# Reading a nanobody interface, swap by swap

The starting design is a 114-residue nanobody (VHH) that lies against the helices of a winged helix-turn-helix domain-containing protein from Enterobacter. All structures and outcomes here come from computation, with nothing measured in an experiment.

Target: MLNTIAIGTSLTLDVQTRELTWTDTQESVTLPQSAYLCLAALAEAQGEVLSQEQLMEIGWRSAGVEVIDDSVRVMITKLRRAFAQLDLQEAITLIAVTRSGYRLLVREASSELPPPAQDEPAVPDVPPVAAHAPARDCRF

Starting design: QVQLVETGGGLVQPGGSLRLSCTASGFTFNMLFSTWYRQAPGKQRELVAVILAKSGIRNYTDSVRGRFTISRDNTKNMVYLQMNSLKPEDTAVYYCNVAATSSWGQGTQVTVSS

Predicted starting complex, target first:
Amino acid sequence: MLNTIAIGTSLTLDVQTRELTWTDTQESVTLPQSAYLCLAALAEAQGEVLSQEQLMEIGWRSAGVEVIDDSVRVMITKLRRAFAQLDLQEAITLIAVTRSGYRLLVREASSELPPPAQDEPAVPDVPPVAAHAPARDCRF
Amino acid sequence: QVQLVETGGGLVQPGGSLRLSCTASGFTFNMLFSTWYRQAPGKQRELVAVILAKSGIRNYTDSVRGRFTISRDNTKNMVYLQMNSLKPEDTAVYYCNVAATSSWGQGTQVTVSS
Repeated sequence: MLNTIAIGTSLTLDVQTRELTWTDTQESVTLPQSAYLCLAALAEAQGEVLSQEQLMEIGWRSAGVEVIDDSVRVMITKLRRAFAQLDLQEAITLIAVTRSGYRLLVREASSELPPPAQDEPAVPDVPPVAAHAPARDCRF
Repeated sequence: QVQLVETGGGLVQPGGSLRLSCTASGFTFNMLFSTWYRQAPGKQRELVAVILAKSGIRNYTDSVRGRFTISRDNTKNMVYLQMNSLKPEDTAVYYCNVAATSSWGQGTQVTVSS
């Protein structure tokens, strides 16, 4: 199954389990759904700013979950803690851009490790299943 | 200005299927993510599916998860919604959007009725 997303050279995000893994140590943290979706979007924006409204759409409204004024800021805090747990706070930084939103700075270029020549495109390889983590989907 | 055109709606019986298509045109085609919304009579417009443009990560509201599939053809700048196992409560006008732009198309009507 090829449903992982590389973030820089050291970090992967598993689409099925929502696990953020540091490839050197194989340590991981499981992200809440909103944090996972927003991190994926921030990573593929390649340093562009995502607005608060865009983050609310991706992280909450896409699942039919209500979102309140502070939801994005709380999610950003959770992501920063996850990076710190993986000892990645110097390689990956979430930057607040006043009155505009947030962007992700990744200090390692993908050329530092030879990545596969192309990232997997649109084909959803659902399914075989790698999900064995005890994921809980709490709504609200 | 982005122009959005939705097609593929129609009248279908419960349990049926439809495939909606969205074309986007305009000068700036920055496709961070694409979405499908629906608005049932007397209800607010609600998001039902999202797809990220590069990774292809998808998410759905619970009411459509497992029945609807959002997809994207990056070479044609098209977004699709495959709707299976349709129910009367799926009756709505369906709209696509890109990156939460303020521009909207006319939508396409989906009616699920026996």

Numbering runs sequentially along each chain, without an antibody numbering scheme.

In CDR1, the binder's Leu32 rests on target Ala45 and Leu50, and its Phe33 on target Gln54, Glu57 and Ile58. In CDR2, Leu52 covers target Ala40, Ala41 and Glu44, while residues 53 to 55 hydrogen-bond to that glutamate. Binder Ile57 meets target Ile5, Val15 and Tyr36, and binder Asn59 meets target Leu37 and Ser62. The framework lies along target Glu57 and Arg61 to Gly64, and CDR3 adds a backbone hydrogen bond from Ala99 to target Gln54.

Every swap is in the binder. Each design is made from, and compared with, the best so far, called the working design.

## CDR2 and neighbouring CDR1

Design 1. Briefly, what do Ile57→Trp, Arg58→Val and Asn59→Asp do to binding?

Result: They are predicted to impair it greatly, so the start remains the working design. No reliable pose emerges. Tryptophan may crowd the hydrophobic patch that Ile57 occupies, and aspartate would put a charge beside target Leu37. Arg58 has no stable contact to lose, but the three effects cannot be separated.

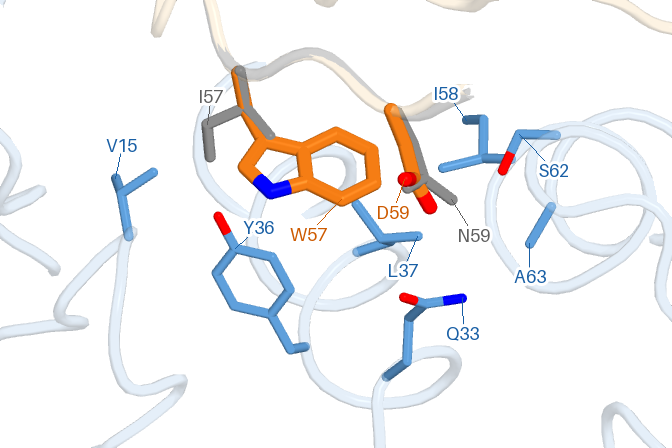
Ile57→Trp and Asn59→Asp are laid onto the earlier pose near target Val15, Tyr36, Leu37 and Ser62, with old side chains gray, new ones orange and target residues blue. Each close-up shows one of several predicted models, with close polar atoms joined by dashes; the text counts only contacts that most of the models share.

Design 2. Would one expect Phe29→Ser, Leu32→Val and Ala53→Leu to weaken binding?

Result: No, better binding is expected, and all three enter the working design. Val32 keeps target Ala45 and trades Leu50 for Ala41, so a compact side chain may suit this alanine-lined surface. Leu53 only grazes target Glu44, losing a backbone hydrogen bond, and position 29 has no lasting contact in either form. Binder Leu47 and Val50 gain contacts with target Glu57 and Ile58, respectively. The credit belongs to the set.

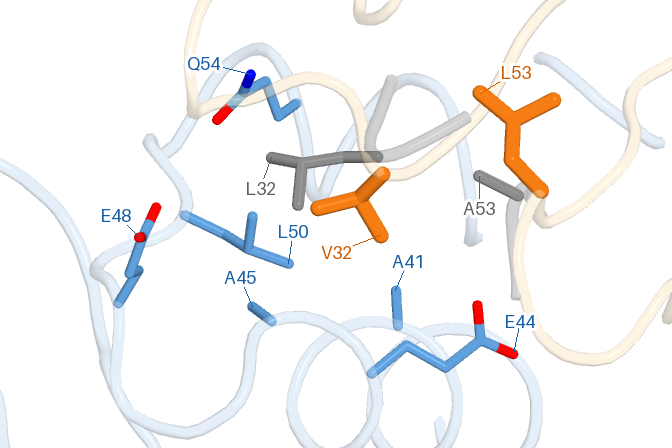
Leu32→Val and Ala53→Leu are shown with target Ala41, Glu44, Ala45 and Leu50.

Design 3. Leu52→Val with Gly56→Val: keep or toss?

Result: Toss; predicted binding is far worse, and the complex cannot be placed with confidence. Valine may be too short to replace Leu52 against target Ala40, Ala41, Glu44 and Ile58. Gly56 makes no stable contact, but glycine allows backbone angles that valine resists, so either swap could be responsible.

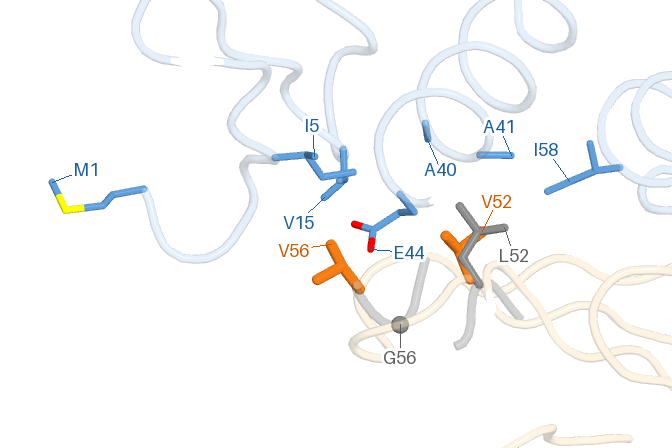
Leu52→Val and Gly56→Val appear near target Ala40, Ala41, Glu44 and Ile58.

## The tip of CDR2

Design 4. After Lys54→Arg and Asn59→Tyr, does binding go down?

Result: Yes, it is predicted to fall sharply, and the pair is dropped. Arg54 keeps lysine's contacts with target Glu44 and adds hydrogen bonds along Glu44 to Gln46, plus a salt bridge to Glu48. Tyr59 still touches target Leu37 and bonds to Gln33, but loses asparagine's hold on Ser62. The pose shifts, and binder Leu47 leaves target Glu57 and Arg61. The new bonds may not make up for this change in seating.

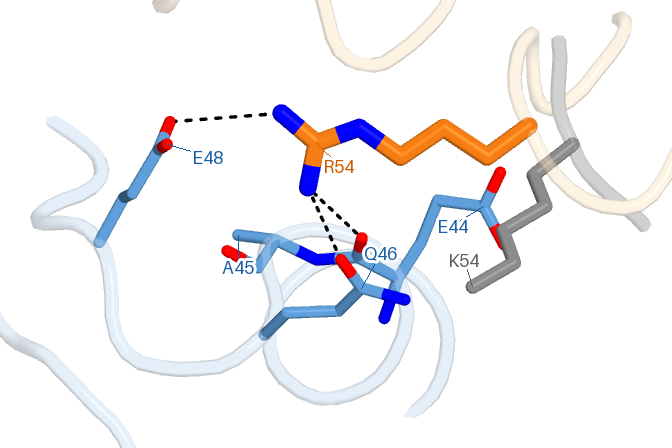
Lys54→Arg is drawn with target Glu44, Ala45, Gln46 and Glu48.

Design 5. What is the best estimate for Ser55→Lys with Ala100→Ile: is predicted binding stronger, weaker or unchanged?

Result: Much weaker, by this computed estimate, so neither is kept. Lys55 retains the backbone bond to target Glu44 but loses serine's side-chain hydrogen bond there and its contact with Ile5. Despite the opposite charges, no salt bridge appears. Ile100 settles against target Gln54 and Glu57, which alanine only brushes. Losing serine's short polar link is a plausible cause, though it is not isolated.

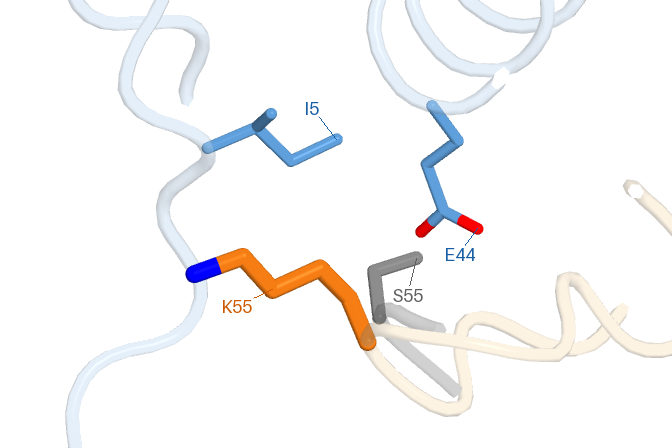
Ser55→Lys is shown beside target Ile5 and Glu44.

Design 6. Do Thr35→Ser and Lys54→Pro improve binding, or are they a liability?

Result: They are a large predicted liability and are set aside. Proline has no backbone NH to donate, and position 54 loses its hydrogen bond to target Glu44. Binder Leu52 also slips off target Ala40 and Glu44, suggesting a disturbed loop. Ser35 gives up only a faint contact with target Glu57, though it may contribute too.

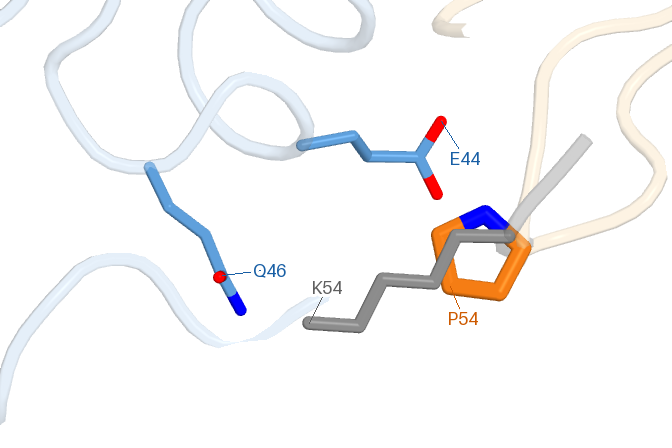
Lys54→Pro appears next to target Glu44 and Gln46.

## CDR3 and the flanks of CDR2

Design 7. In short, how does Ala99→Leu affect binding?

Result: It improves predicted binding and joins the working design. The backbone hydrogen bond to target Gln54 stays, and the longer side chain now lies against that residue too. The added contact probably helps, although leucine need not be the only way to improve on alanine.

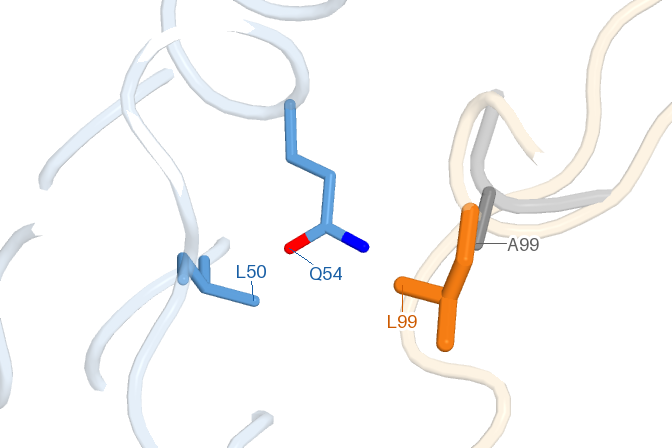
Ala99→Leu is drawn with target Leu50 and Gln54.

Design 8. Should Leu53→Tyr with Ser55→Tyr be expected to bind less well than the working design?

Result: Yes, far weaker binding is predicted, and both are discarded. Tyr53 restores a backbone bond to target Glu44. Tyr55 lies against target Ile5, Ala43 and Glu44 but makes neither of serine's hydrogen bonds. Farther off, binder Asn59 loses its bond to target Ser62. Ring contacts seem a poor substitute for these polar links.

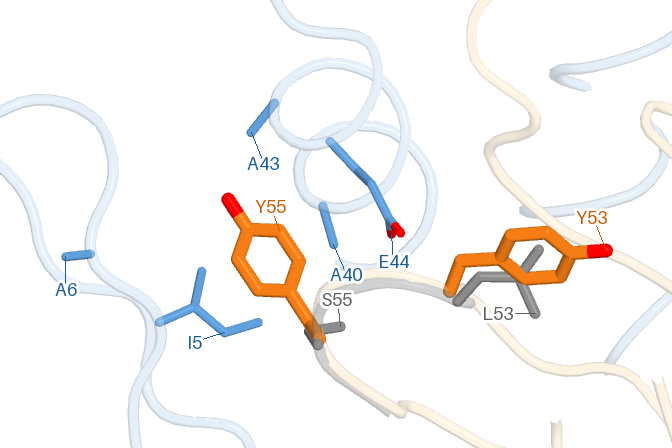
Ser55→Tyr and Leu53→Tyr are shown near target Ile5, Ala43 and Glu44.

Design 9. Is Ala100→Asn one to keep or toss?

Result: Either, since predicted binding is about the same; the working design retains alanine. Both residues touch target Glu57, and the amide finds no hydrogen bond to the target, which may explain the indifference.

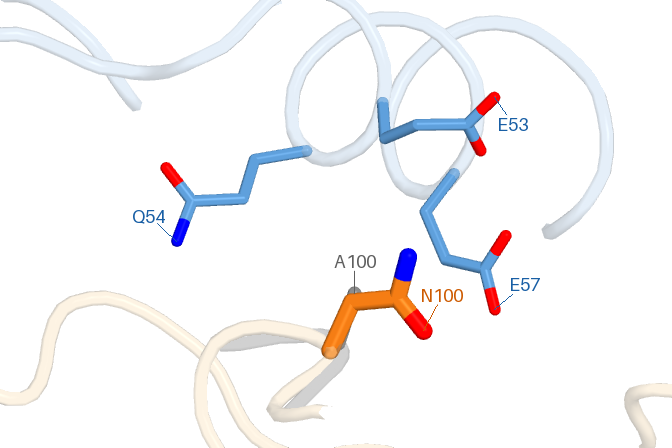
Ala100→Asn appears beside target Glu53, Gln54 and Glu57.

Design 10. Does binding drop with Arg58→Thr and Leu99→Asn?

Result: No, it is predicted to rise, and both pass into the working design. Asn99 keeps the backbone bond to target Gln54 without leucine's packing, so that packing appears dispensable. Neither residue at position 58 holds a contact with the target. Binder Asn59 gains a hydrogen bond to target Gln33, while binder Val50 and Leu52 leave target Ile58, and binder Phe33 leaves target Glu57. These mixed changes do not clearly explain the gain.

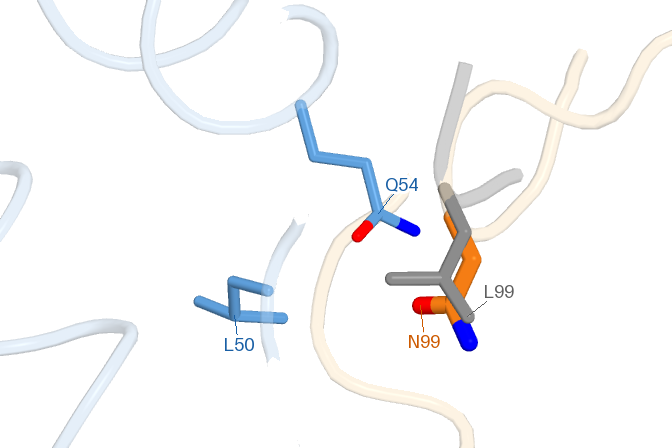
Leu99→Asn is shown with target Leu50 and Gln54.

Design 11. Is Leu52→Ser estimated to strengthen, weaken or preserve binding?

Result: The computed estimate is a large weakening, so leucine stays. Leu52 covers target Ala40, Ala41 and Glu44, whereas serine only skims Glu44 and Ile58. Binder Asn59 also loses its bonds to target Gln33 and Ser62 and its contact with Leu37. This lone swap suggests that leucine's hydrophobic bulk seats the wider loop.

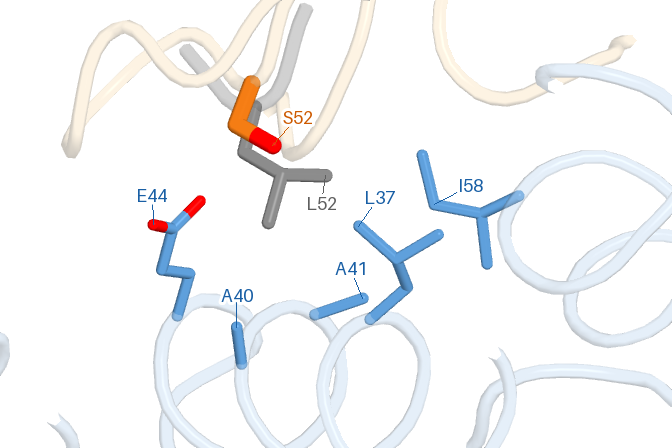
Leu52→Ser is drawn among target Ala40, Ala41, Glu44 and Ile58.

## CDR1 and its CDR2 neighbours

Design 12. Are Ser29→Leu, Phe33→Val and Leu53→Pro a help or a liability?

Result: They are a severe liability in the prediction, which yields no trustworthy pose, and none is kept. Valine removes the ring that rests on target Gln54 and Ile58, and proline may distort CDR2 beside target Glu44. Ser29 only brushes target Glu48. No single swap can be blamed.

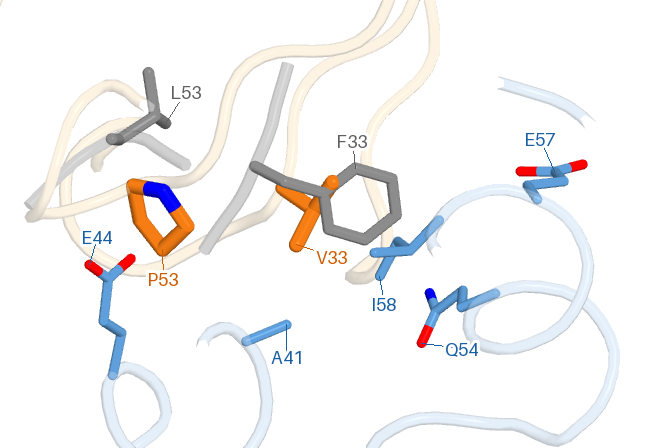
Phe33→Val and Leu53→Pro appear near target Glu44, Gln54 and Ile58.

Design 13. In brief, what follows from Phe33→Trp, Ser55→Arg and Ile57→Asn?

Result: Predicted binding is impaired, and the working design stands. Trp33 keeps target Gln54 and Ile58 and adds Ala41 and Leu50. Arg55 abandons target Glu44, lying against Leu2 and Ile5 and bonding to the Thr4 backbone. Polar Asn57 hardly reaches target Val15, losing isoleucine's contacts with Ile5 and Tyr36. The CDR2 losses may be the cause, leaving tryptophan's own effect unknown.

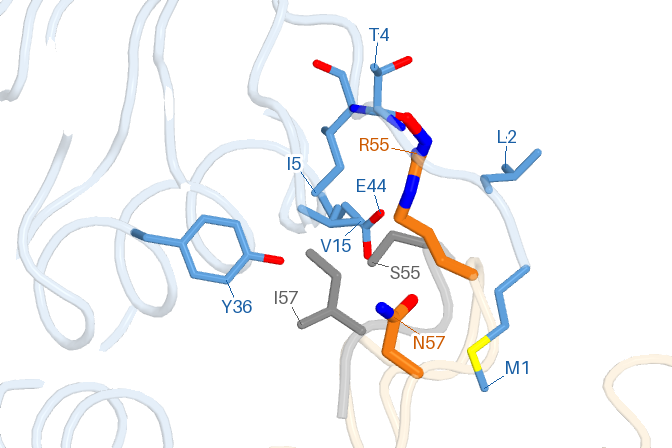
Ser55→Arg and Ile57→Asn are shown with target Thr4, Ile5, Val15, Tyr36 and Glu44.

Design 14. Is weaker binding predicted for Asn30→Asp with Phe33→Leu?

Result: Yes, much weaker binding is predicted, so the pair is left behind. In the working design, Asn30 hydrogen-bonds to target Glu48 and the Ala45 backbone. Aspartate holds neither, plausibly because its side chain cannot donate hydrogen bonds and is repelled by the glutamate. Leu33 keeps target Gln54 but loses Ile58.

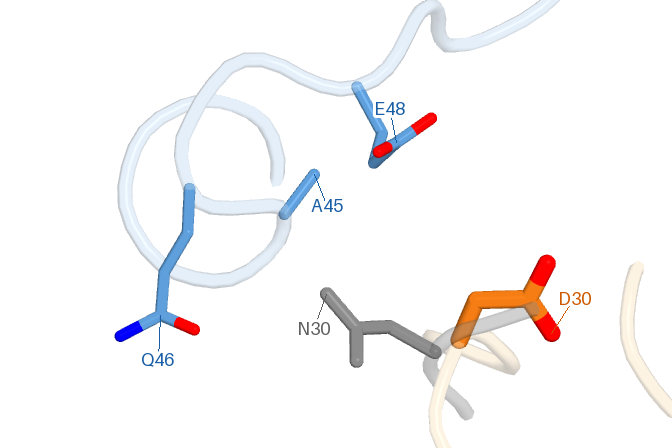
Asn30→Asp is drawn beside target Ala45, Gln46 and Glu48.

Design 15. Phe33→Leu alone: keep or toss?

Result: Toss; computed binding worsens greatly. Leucine again misses target Ile58, and although binder Val50 and Leu52 pick that residue up, binder Tyr37 and Leu47 stop packing against target Glu57. The broad ring seems to provide a fit that leucine cannot. This swap could therefore account for the loss in design 14, leaving the cost of Asp30 unsettled.

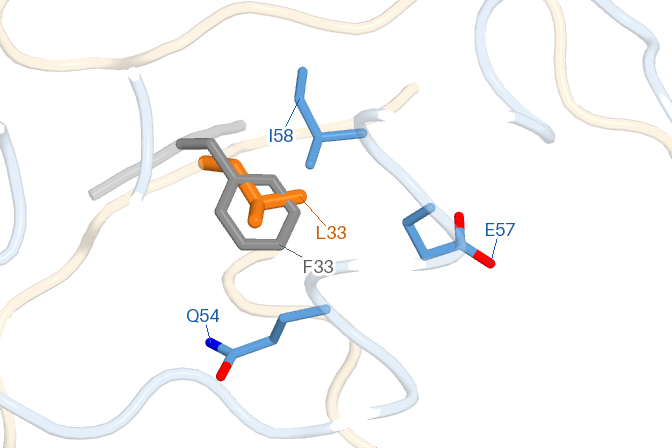
Phe33→Leu appears with target Gln54, Glu57 and Ile58.

Design 16. With Asn30→Lys, Val32→Leu and Leu52→Gln, does binding go down?

Result: Yes, steeply in the prediction, and none is adopted. Lys30 bonds to target Gln46 but loses the hydrogen bonds to Ala45 and Glu48. Leu32 trades target Ala41 for Leu50. Gln52 bonds to the backbone of target Leu37 and Ala41 but stops packing on Ala40 and Glu44. That fits a preference for leucine at position 52, though the other swaps may share the cost.

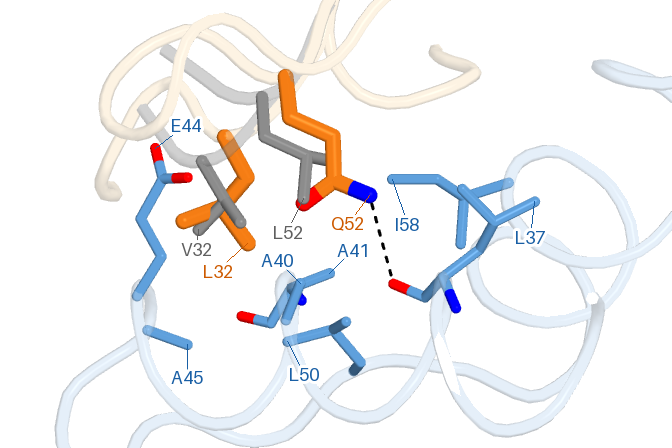
Leu52→Gln and Val32→Leu are shown near target Leu37, Ala40, Ala41, Ala45 and Leu50.

## What this target wants

The best overall is design 10, which differs from the start by Phe29→Ser, Leu32→Val, Ala53→Leu, Arg58→Thr and Ala99→Asn. Its modelled interface is confident, and its predicted binding is far better than the start's.

Final design: QVQLVETGGGLVQPGGSLRLSCTASGFTSNMVFSTWYRQAPGKQRELVAVILLKSGITNYTDSVRGRFTISRDNTKNMVYLQMNSLKPEDTAVYYCNVNATSSWGQGTQVTVSS

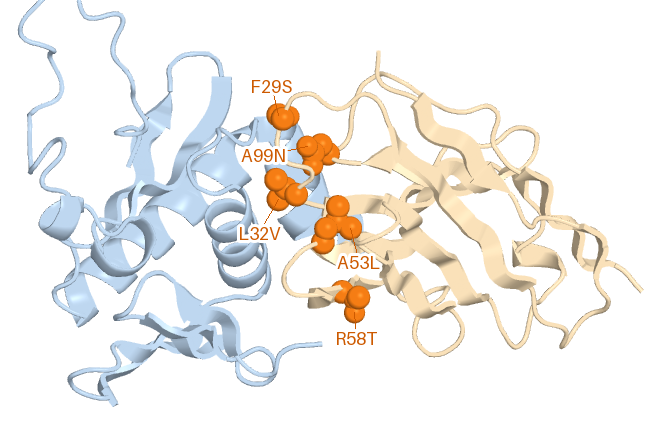
The whole final complex shows the target in pale blue, the binder in pale orange and the side chains that differ from the start as orange spheres.

The predictions most clearly favor two hydrophobic anchors on the binder, each tested by a lone swap: leucine at 52 over target Ala40, Ala41 and Glu44, and phenylalanine's ring at 33 against target Gln54 and Ile58.

On the less direct evidence of combined swaps, they favor a compact Val32 and a hydrophobic Ile57, the latter facing target Ile5, Val15 and Tyr36. They also favor neutral hydrogen-bonding side chains: binder Ser55 at target Glu44, binder Asn30 at target Ala45 and Glu48, and binder Asn59 at target Gln33 and Ser62.

Binder Lys54 and Asn99 supply backbone bonds to target Glu44 and Gln54, respectively. Position 99 accepts leucine too, and position 100 takes alanine or asparagine. The framework's Tyr37, Leu47 and Thr61, with CDR2's Val50, hold target Glu57 and Arg61 to Gly64, but are never varied.

The predictions argue against smaller or polar residues at 52, smaller aliphatic ones at 33, bulky ones at 55 and proline at the CDR2 tip. They also warn against trading the established seating for extra hydrogen bonds or a salt bridge.